An arginine projects from a helix in the small subunit of nitrite reductase (NADH) from Actinomycetes, and the surface around it was the site for an 87-residue minibinder. Nothing was tested at the bench: all structures and all effects on binding described here were computed.

Target sequence: MKITPGEGAVDWIRVCALDAVPRDGAVAVLVGDAQVTVVRLADDTLYAVSHRDPVSGANVMARGIVGSATVDGVEVPTITSPMFKQVYDLRDGRCLTDRGAVLATWEVRLHGGDVEIGPTRVGAGSATAADGPTDTEVATTS

Starting binder sequence: MSPLEKFKEFFSKDIIVVSDSAEIYELLAKDAIKFDYNYMKEHIKKNKKELSKEDIKESKKVHKEFVKRNNKIIKEKLKELREKENQ

A model of the two together, with the target as the first chain:
Amino acid sequence: MKITPGEGAVDWIRVCALDAVPRDGAVAVLVGDAQVTVVRLADDTLYAVSHRDPVSGANVMARGIVGSATVDGVEVPTITSPMFKQVYDLRDGRCLTDRGAVLATWEVRLHGGDVEIGPTRVGAGSATAADGPTDTEVATTS
Amino acid sequence: MSPLEKFKEFFSKDIIVVSDSAEIYELLAKDAIKFDYNYMKEHIKKNKKELSKEDIKESKKVHKEFVKRNNKIIKEKLKELREKENQ
Repeated sequence: MKITPGEGAVDWIRVCALDAVPRDGAVAVLVGDAQVTVVRLADDTLYAVSHRDPVSGANVMARGIVGSATVDGVEVPTITSPMFKQVYDLRDGRCLTDRGAVLATWEVRLHGGDVEIGPTRVGAGSATAADGPTDTEVATTS
Repeated sequence: MSPLEKFKEFFSKDIIVVSDSAEIYELLAKDAIKFDYNYMKEHIKKNKKELSKEDIKESKKVHKEFVKRNNKIIKEKLKELREKENQ
């Protein structure tokens, strides 16, 4: 084991100070060529999701409503698009109201009072994000 | 909620772009303003059947006031960022 776990060769990108992100709110920043919404919960937990809403195609997610929803008995943090009211799970970008939509996510951390985002986006705004079996997503194929 | 009410809700919040770089802030802010103009046009087009002539006039007024308010915010923020960069 020659590599420290959890700290691989990720080139973190500083995007703003934590204080620039309102609690229970969101702001839009730029990561490479992508517009990214940084969400800050009341307890300072951070999420980074695409600013582009995959359902509407619009860069609007930072204007969304930060909240929560209960999924399978677990309360999960969400952001609701201002366009068509799609609700996305902030942890993985899955849409709770439209099974075909996925909000892209990024790794995000607080480092020295700054919000830093990983350069590699995870997931896309299309249904191609599910490469393996979908056991956790009930196969209610439509 | 009516198309006019949804439109007013959308423009009730200011732009929420953040960067410590004046260049990046300006790029993001310009993109947001460009989108907001296109959103206004598409909203009116998509909702023609439900929007009265008065609703369309009000929608354009709401968008104009939003642009004026946010251009002031952007100008002030750019000044602030450029001053920091010169230090």

In the starting complex this arginine, R63, met F10 from the binder's first helix, K13 and I16 from the following loop, and D36 from the second helix. The loop also paired with the backbone of target A28, while the second helix extended from target L30 to M83. Each variant was compared with the parent sequence, meaning the best design up to that point.

The F35Y mutation added a hydroxyl to a second-helix phenylalanine that lay against target A58 and V60. According to the model, it probably did not alter affinity, and the parent sequence was retained. Tyrosine kept both contacts, and binder D31 gained a hydrogen bond to target N59. The two aromatic rings appeared interchangeable here.

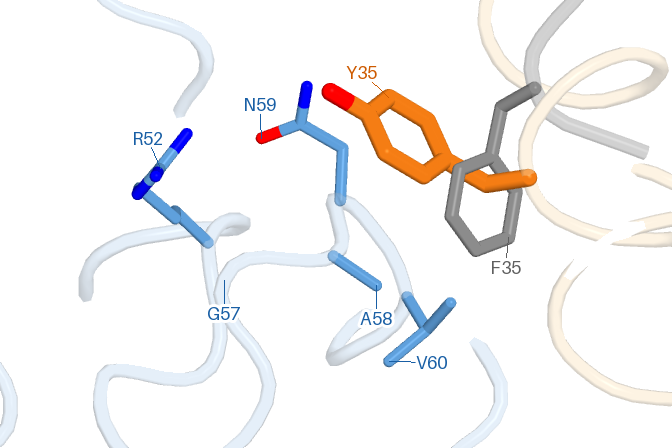
F35Y beside target R52, G57, A58, N59 and V60, with the old side chain in gray, the new one in orange and target residues in blue. The close-ups each come from a single predicted structure, whose polar contacts are dashed; the text follows the consensus of the predictions, so the two can differ.

D36Y replaced the neighbouring aspartate, which formed a salt bridge with target R63. The prediction was a worse binder, and the variant was set aside. Tyrosine rested against R63 and hydrogen-bonded to it, and binder F10 gained a backbone hydrogen bond to the same arginine. These neutral interactions probably could not make up for the lost charge pair.

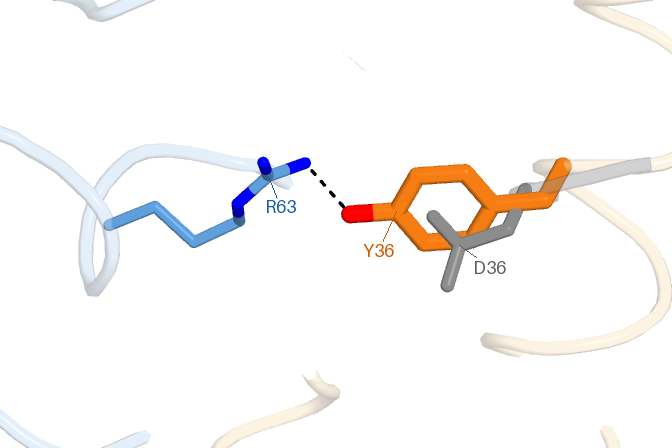
D36Y shown with target R63.

L28Q put a polar amide in place of a second-helix leucine that nestled against target V29, L30 and Q35. With this mutation introduced, binding was expected to weaken greatly, so leucine stayed. The model could not place the variant reliably, leaving its contacts unknown. A plausible explanation is that glutamine, which is costly to strip of water, suited this largely nonpolar patch poorly.

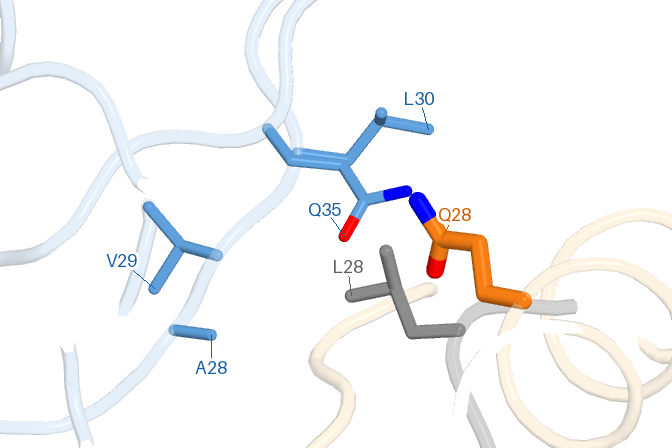
L28Q among target A28, V29, L30 and Q35.

In the binder's loop, I16P changed a residue that touched target A62 and R63 and shared a backbone hydrogen bond with A28. As a result, predicted affinity increased greatly, and the variant became the parent sequence. Proline kept all of these interactions, as its carbonyl can still accept a hydrogen bond. Elsewhere, binder D31 switched from target Q35 to N59, and binder L28 lost contact with L30. The contacts did not explain the gain, but the proline ring may have held the loop in a shape suited to binding.

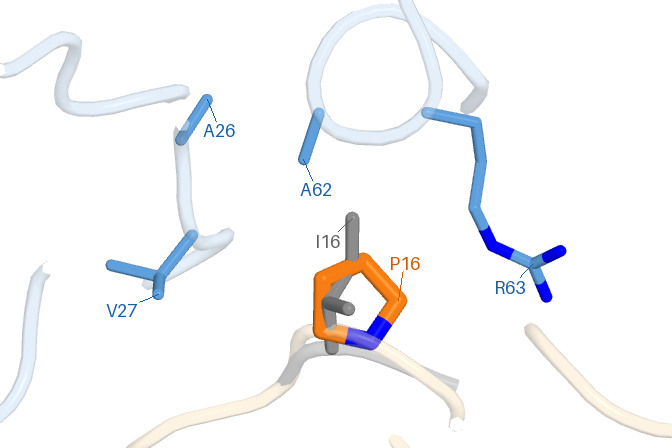
I16P with target A26, V27, A62 and R63.

F35S exchanged the second-helix ring, which now contacted target A58, V60 and M83, for a small polar group. The variant's modelled affinity seemed higher than that of the parent sequence, and the mutation was carried forward. Serine only grazed target N59, but binder F10 and K13 gained backbone hydrogen bonds to R63, and binder K46 bonded to the backbone of M83. Removing the bulky ring, which tyrosine had preserved, may have let the rest of the binder settle more favorably.

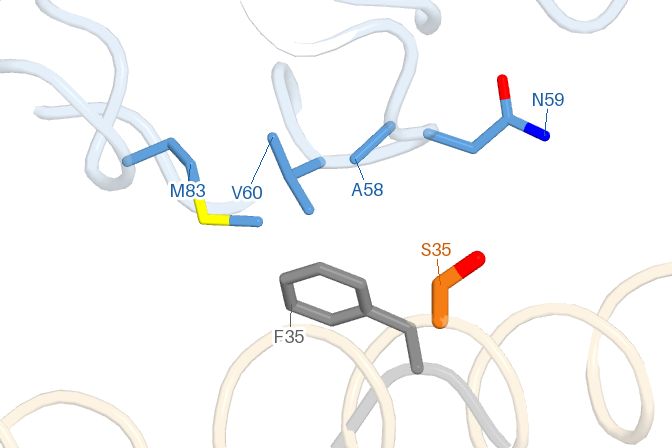
F35S near target A58, N59, V60 and M83.

F10I altered the first-helix phenylalanine that lay against target R63 and P82 and made a backbone hydrogen bond to R63. The model indicated that this probably lowered affinity by a large margin, and it was not kept. Isoleucine made only glancing contact with either residue, and the hydrogen bond disappeared. A shorter, branched side chain presumably could not supply the broad face that the ring offered to arginine and proline.

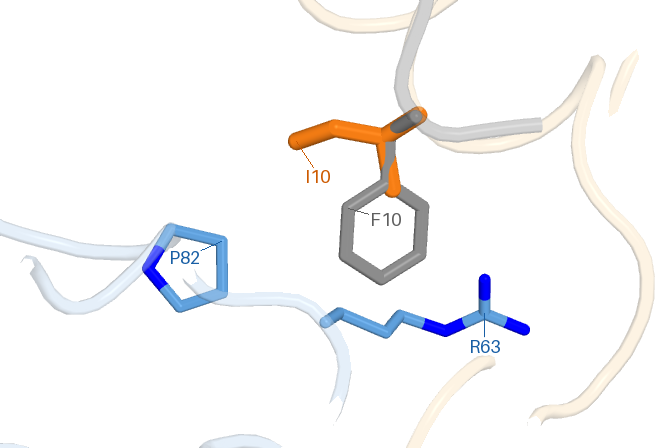
F10I alongside target R63 and P82.

P16E placed glutamate at the loop position where proline contacted target A62 and R63 and paired with the A28 backbone. The computed result was a far worse binder, so proline remained. The backbone bond survived, but the A62 and R63 contacts were lost, as were those of binder E42 and K46 with target M83. No salt bridge formed despite the nearby arginine. Glutamate offered neither the nonpolar surface of isoleucine and proline nor the rigidity of the latter, which may account for the loss.

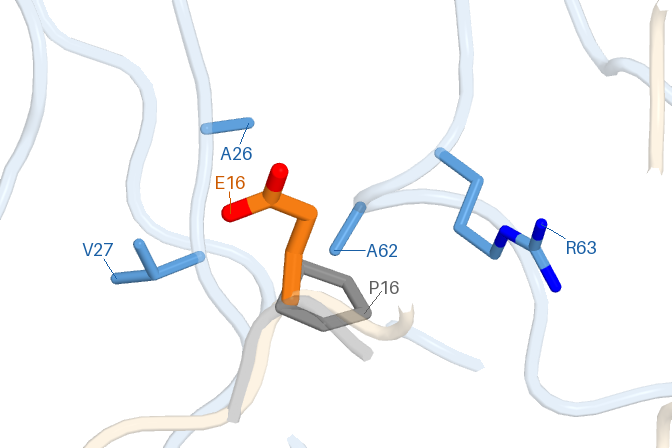
P16E with target A26, V27, A62 and R63.

K6E reversed the charge of a first-helix lysine that only brushed target K85. Once it was introduced, binding was predicted to improve, and this variant became the parent sequence. The glutamate formed a salt bridge with K85. The likely reason for the gain was that repulsion between two lysines had given way to attraction.

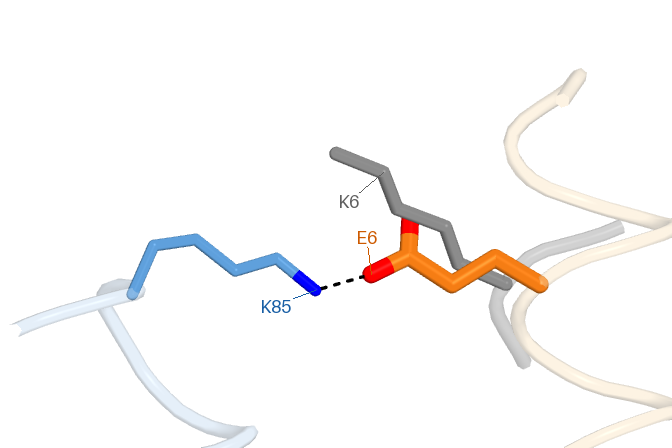
K6E shown with target K85.

I24T made a second-helix residue in contact with target L30 smaller and more polar. Predicted affinity held, and the parent sequence was unchanged. Threonine still touched L30, and binder S35 gained a hydrogen bond to the backbone of target N59. Being branched like isoleucine and retaining a methyl group, threonine probably sufficed for this modest contact.

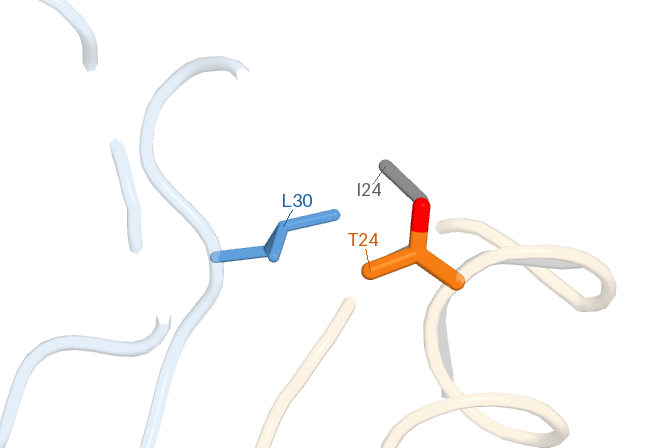
I24T next to target L30.

Farther along that helix, K46M removed the amine that hydrogen-bonded to the backbone of target M83. The variant's computed affinity appeared to match that of the parent sequence, and lysine was retained. Methionine lay against target F84 instead, so a nonpolar contact may have offset the loss of a polar one.

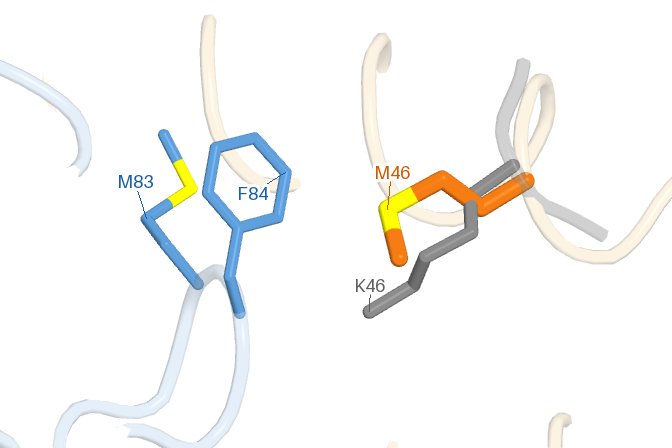
K46M beside target M83 and F84.

V18I enlarged a loop valine that touched target C16, A20 and V27 and paired with the backbone of A28. By the model's account, affinity was probably unaffected, and the mutation was not adopted. Isoleucine kept the backbone bond and the A20 and V27 contacts but lost C16, while binder S35 bonded to the backbone of target N59. The extra carbon apparently brought no net advantage.

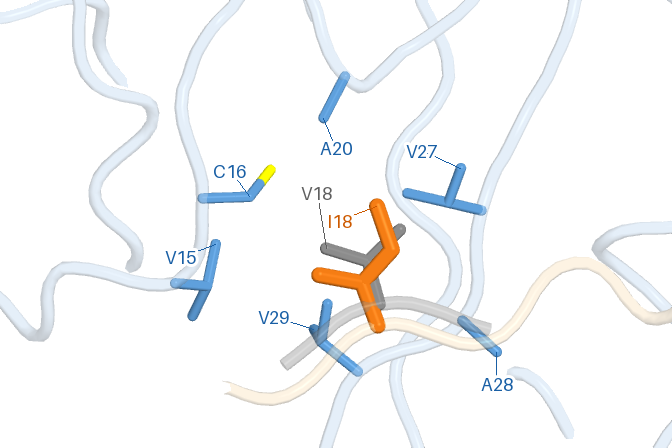
V18I among target V15, C16, A20, V27, A28 and V29.

V18A instead trimmed the same valine where it met target C16, A20 and V27. The prediction was essentially no change in binding, and valine stayed. Alanine lost A20 but retained C16, V27 and the bond to A28. Taken together, the variants at this position suggested that backbone pairing mattered more than the exact size of the nonpolar side chain.

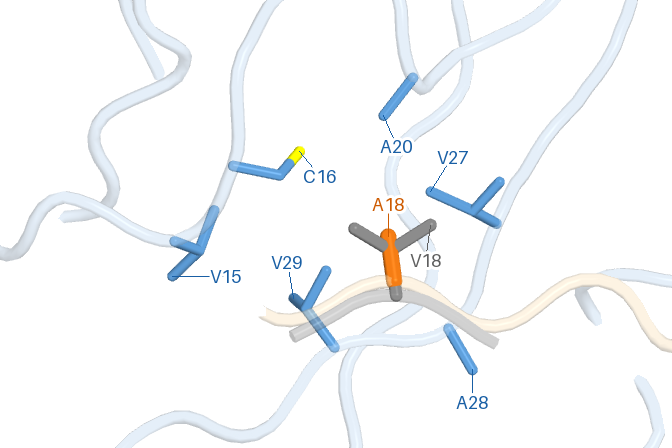
V18A among target V15, C16, A20, V27, A28 and V29.

F10D substituted a short acidic side chain for the ring resting on target R63 and P82. With aspartate in the binder, binding was expected to weaken sharply, and the variant was discarded. The P82 contact and the backbone bond to R63 persisted, but packing against the arginine was lost. So were binder E6's salt bridge with K85 and binder K13's backbone bond to R63. As with isoleucine, the missing aromatic face was the likely cause, and a charge complementary to arginine did not compensate.

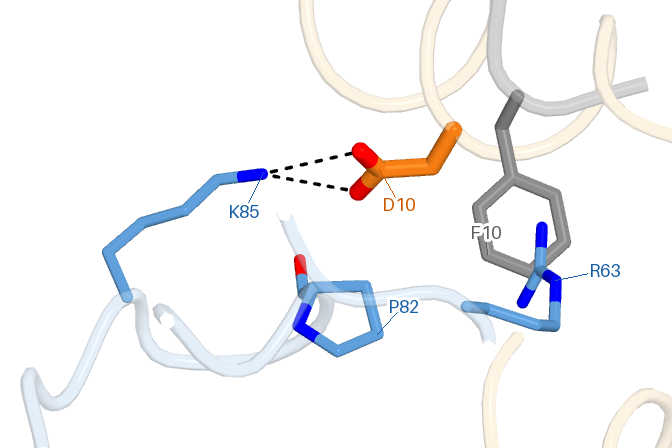
F10D with target R63, P82 and K85.

Y39L replaced a second-helix tyrosine that leaned on target P82 and M83. Modelled affinity decreased as a result, so tyrosine was kept. Leucine contacted M83 and F84 but no longer P82. Binder F10 and H43 gained contact with M83, whereas E42 lost it and K13 lost its backbone bond to target R63. The longer aromatic side chain may have seated this part of the interface better.

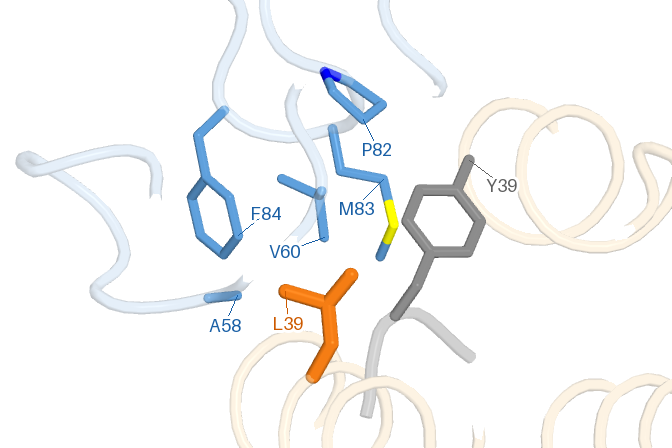
Y39L near target A58, V60, P82, M83 and F84.

S19L introduced a larger, nonpolar side chain at a loop serine that had no persistent contact with the target. Its predicted affinity seemed lower than that of the parent sequence, and it was not carried forward. Leucine likewise found no lasting partner, although binder S35 gained a bond to the backbone of target N59. The contacts left the decline unexplained; serine may have better suited the loop's conformation or its exposure to water.

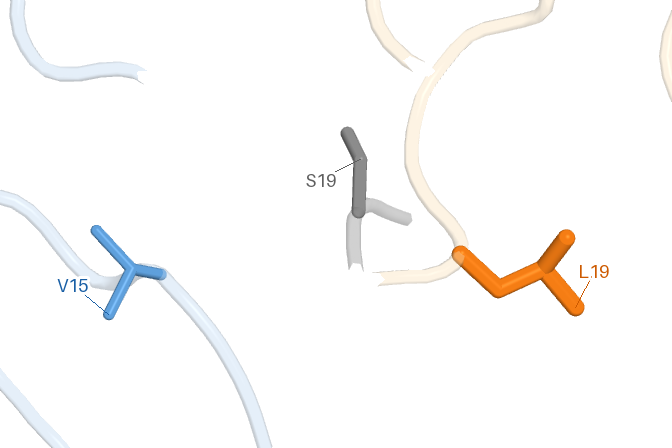
S19L shown with target V15.

S35F returned phenylalanine to the second-helix position where serine only skimmed target N59. According to the model, this probably reduced affinity greatly, and serine was retained. The ring regained target A58, V60 and M83, while binder K13 lost its backbone bond to R63. This agreed with the earlier inference that bulk here made local contacts at the expense of the fit elsewhere.

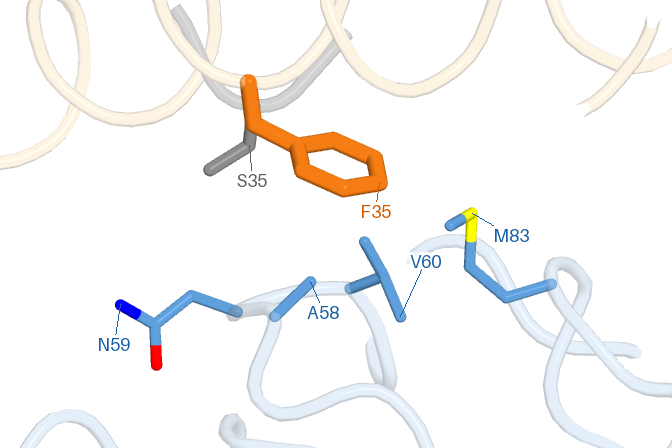
S35F near target A58, N59, V60 and M83.

N38I made nonpolar a second-helix asparagine that lay just within reach of target A58 and M83. The computed outcome was no appreciable change in binding, and the parent sequence stood. Isoleucine touched the same pair just as lightly, and binder S35 bonded to the backbone of target N59. The position was probably too peripheral for its polarity to matter.

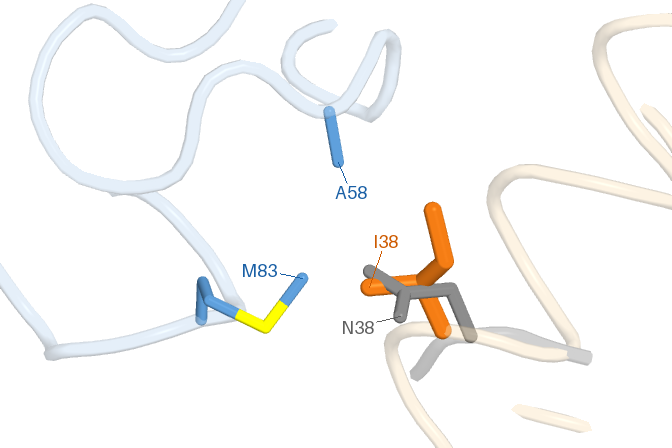
N38I beside target A58 and M83.

N38W put a much larger side chain in place of that asparagine and its faint contacts with target A58 and M83. With tryptophan introduced, binding was predicted to stay about the same, and asparagine was kept. The indole lay against target G57, A58 and M83, and the bond from binder S35 to the N59 backbone appeared again. Any benefit of the added contact may have been offset by the cost of immobilizing a large side chain at the rim.

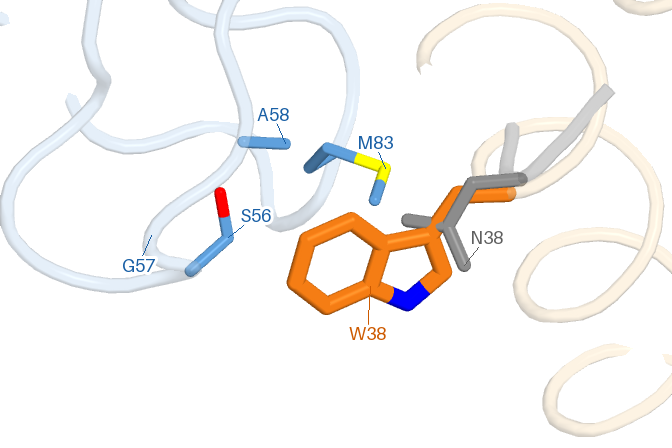
N38W with target S56, G57, A58 and M83.

The best design overall carried K6E, I16P and F35S. It was predicted to bind far better than the starting sequence, and its interface was modelled with confidence.

Final binder sequence: MSPLEEFKEFFSKDIPVVSDSAEIYELLAKDAIKSDYNYMKEHIKKNKKELSKEDIKESKKVHKEFVKRNNKIIKEKLKELREKENQ

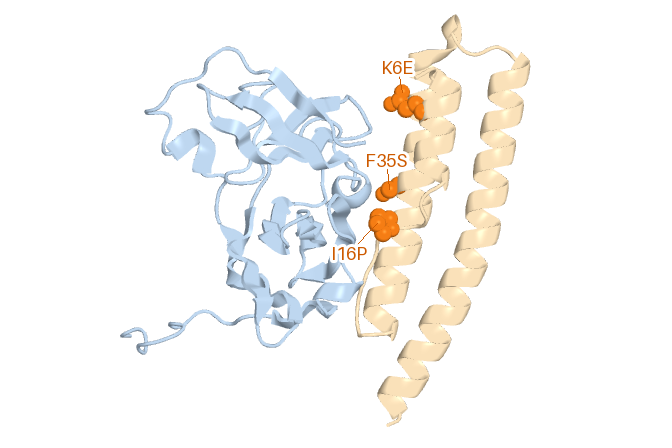
The whole final complex, with the target in pale blue, the binder in pale orange and the side chains that differ from the start as orange spheres.

Overall, the predictions favored a binder that surrounded target R63 with complementary groups: an aromatic ring at position 10, proline at 16 and an acidic side chain at 36. In the final complex these were joined by a backbone hydrogen bond involving binder K13 and a contact from F66 in the third helix. Binder positions 16 and 18 paired with the backbone of target A28, while leucine at 28 covered the patch at V29 and L30, and tyrosine at 39 covered P82 and M83. Glutamate was preferred to lysine at position 6, opposite target K85, and a small serine to an aromatic ring at 35. Binder D20 paired with target R14, D31 bonded to Q35 and N59, and E42 touched M83, although none of these was varied.

The predictions argued against removing the rings at binder positions 10 and 39, placing an acid at 10 or 16 merely because arginine was close, giving up the charge at 36, making 28 polar, or adding bulk at 19 or 35. Positions 18, 24, 38 and 46 tolerated the substitutions tried without benefiting from them. Additional contact was by itself a poor guide to predicted affinity, which seemed to depend more on a restrained loop, matched charges and room for the binder to settle around R63.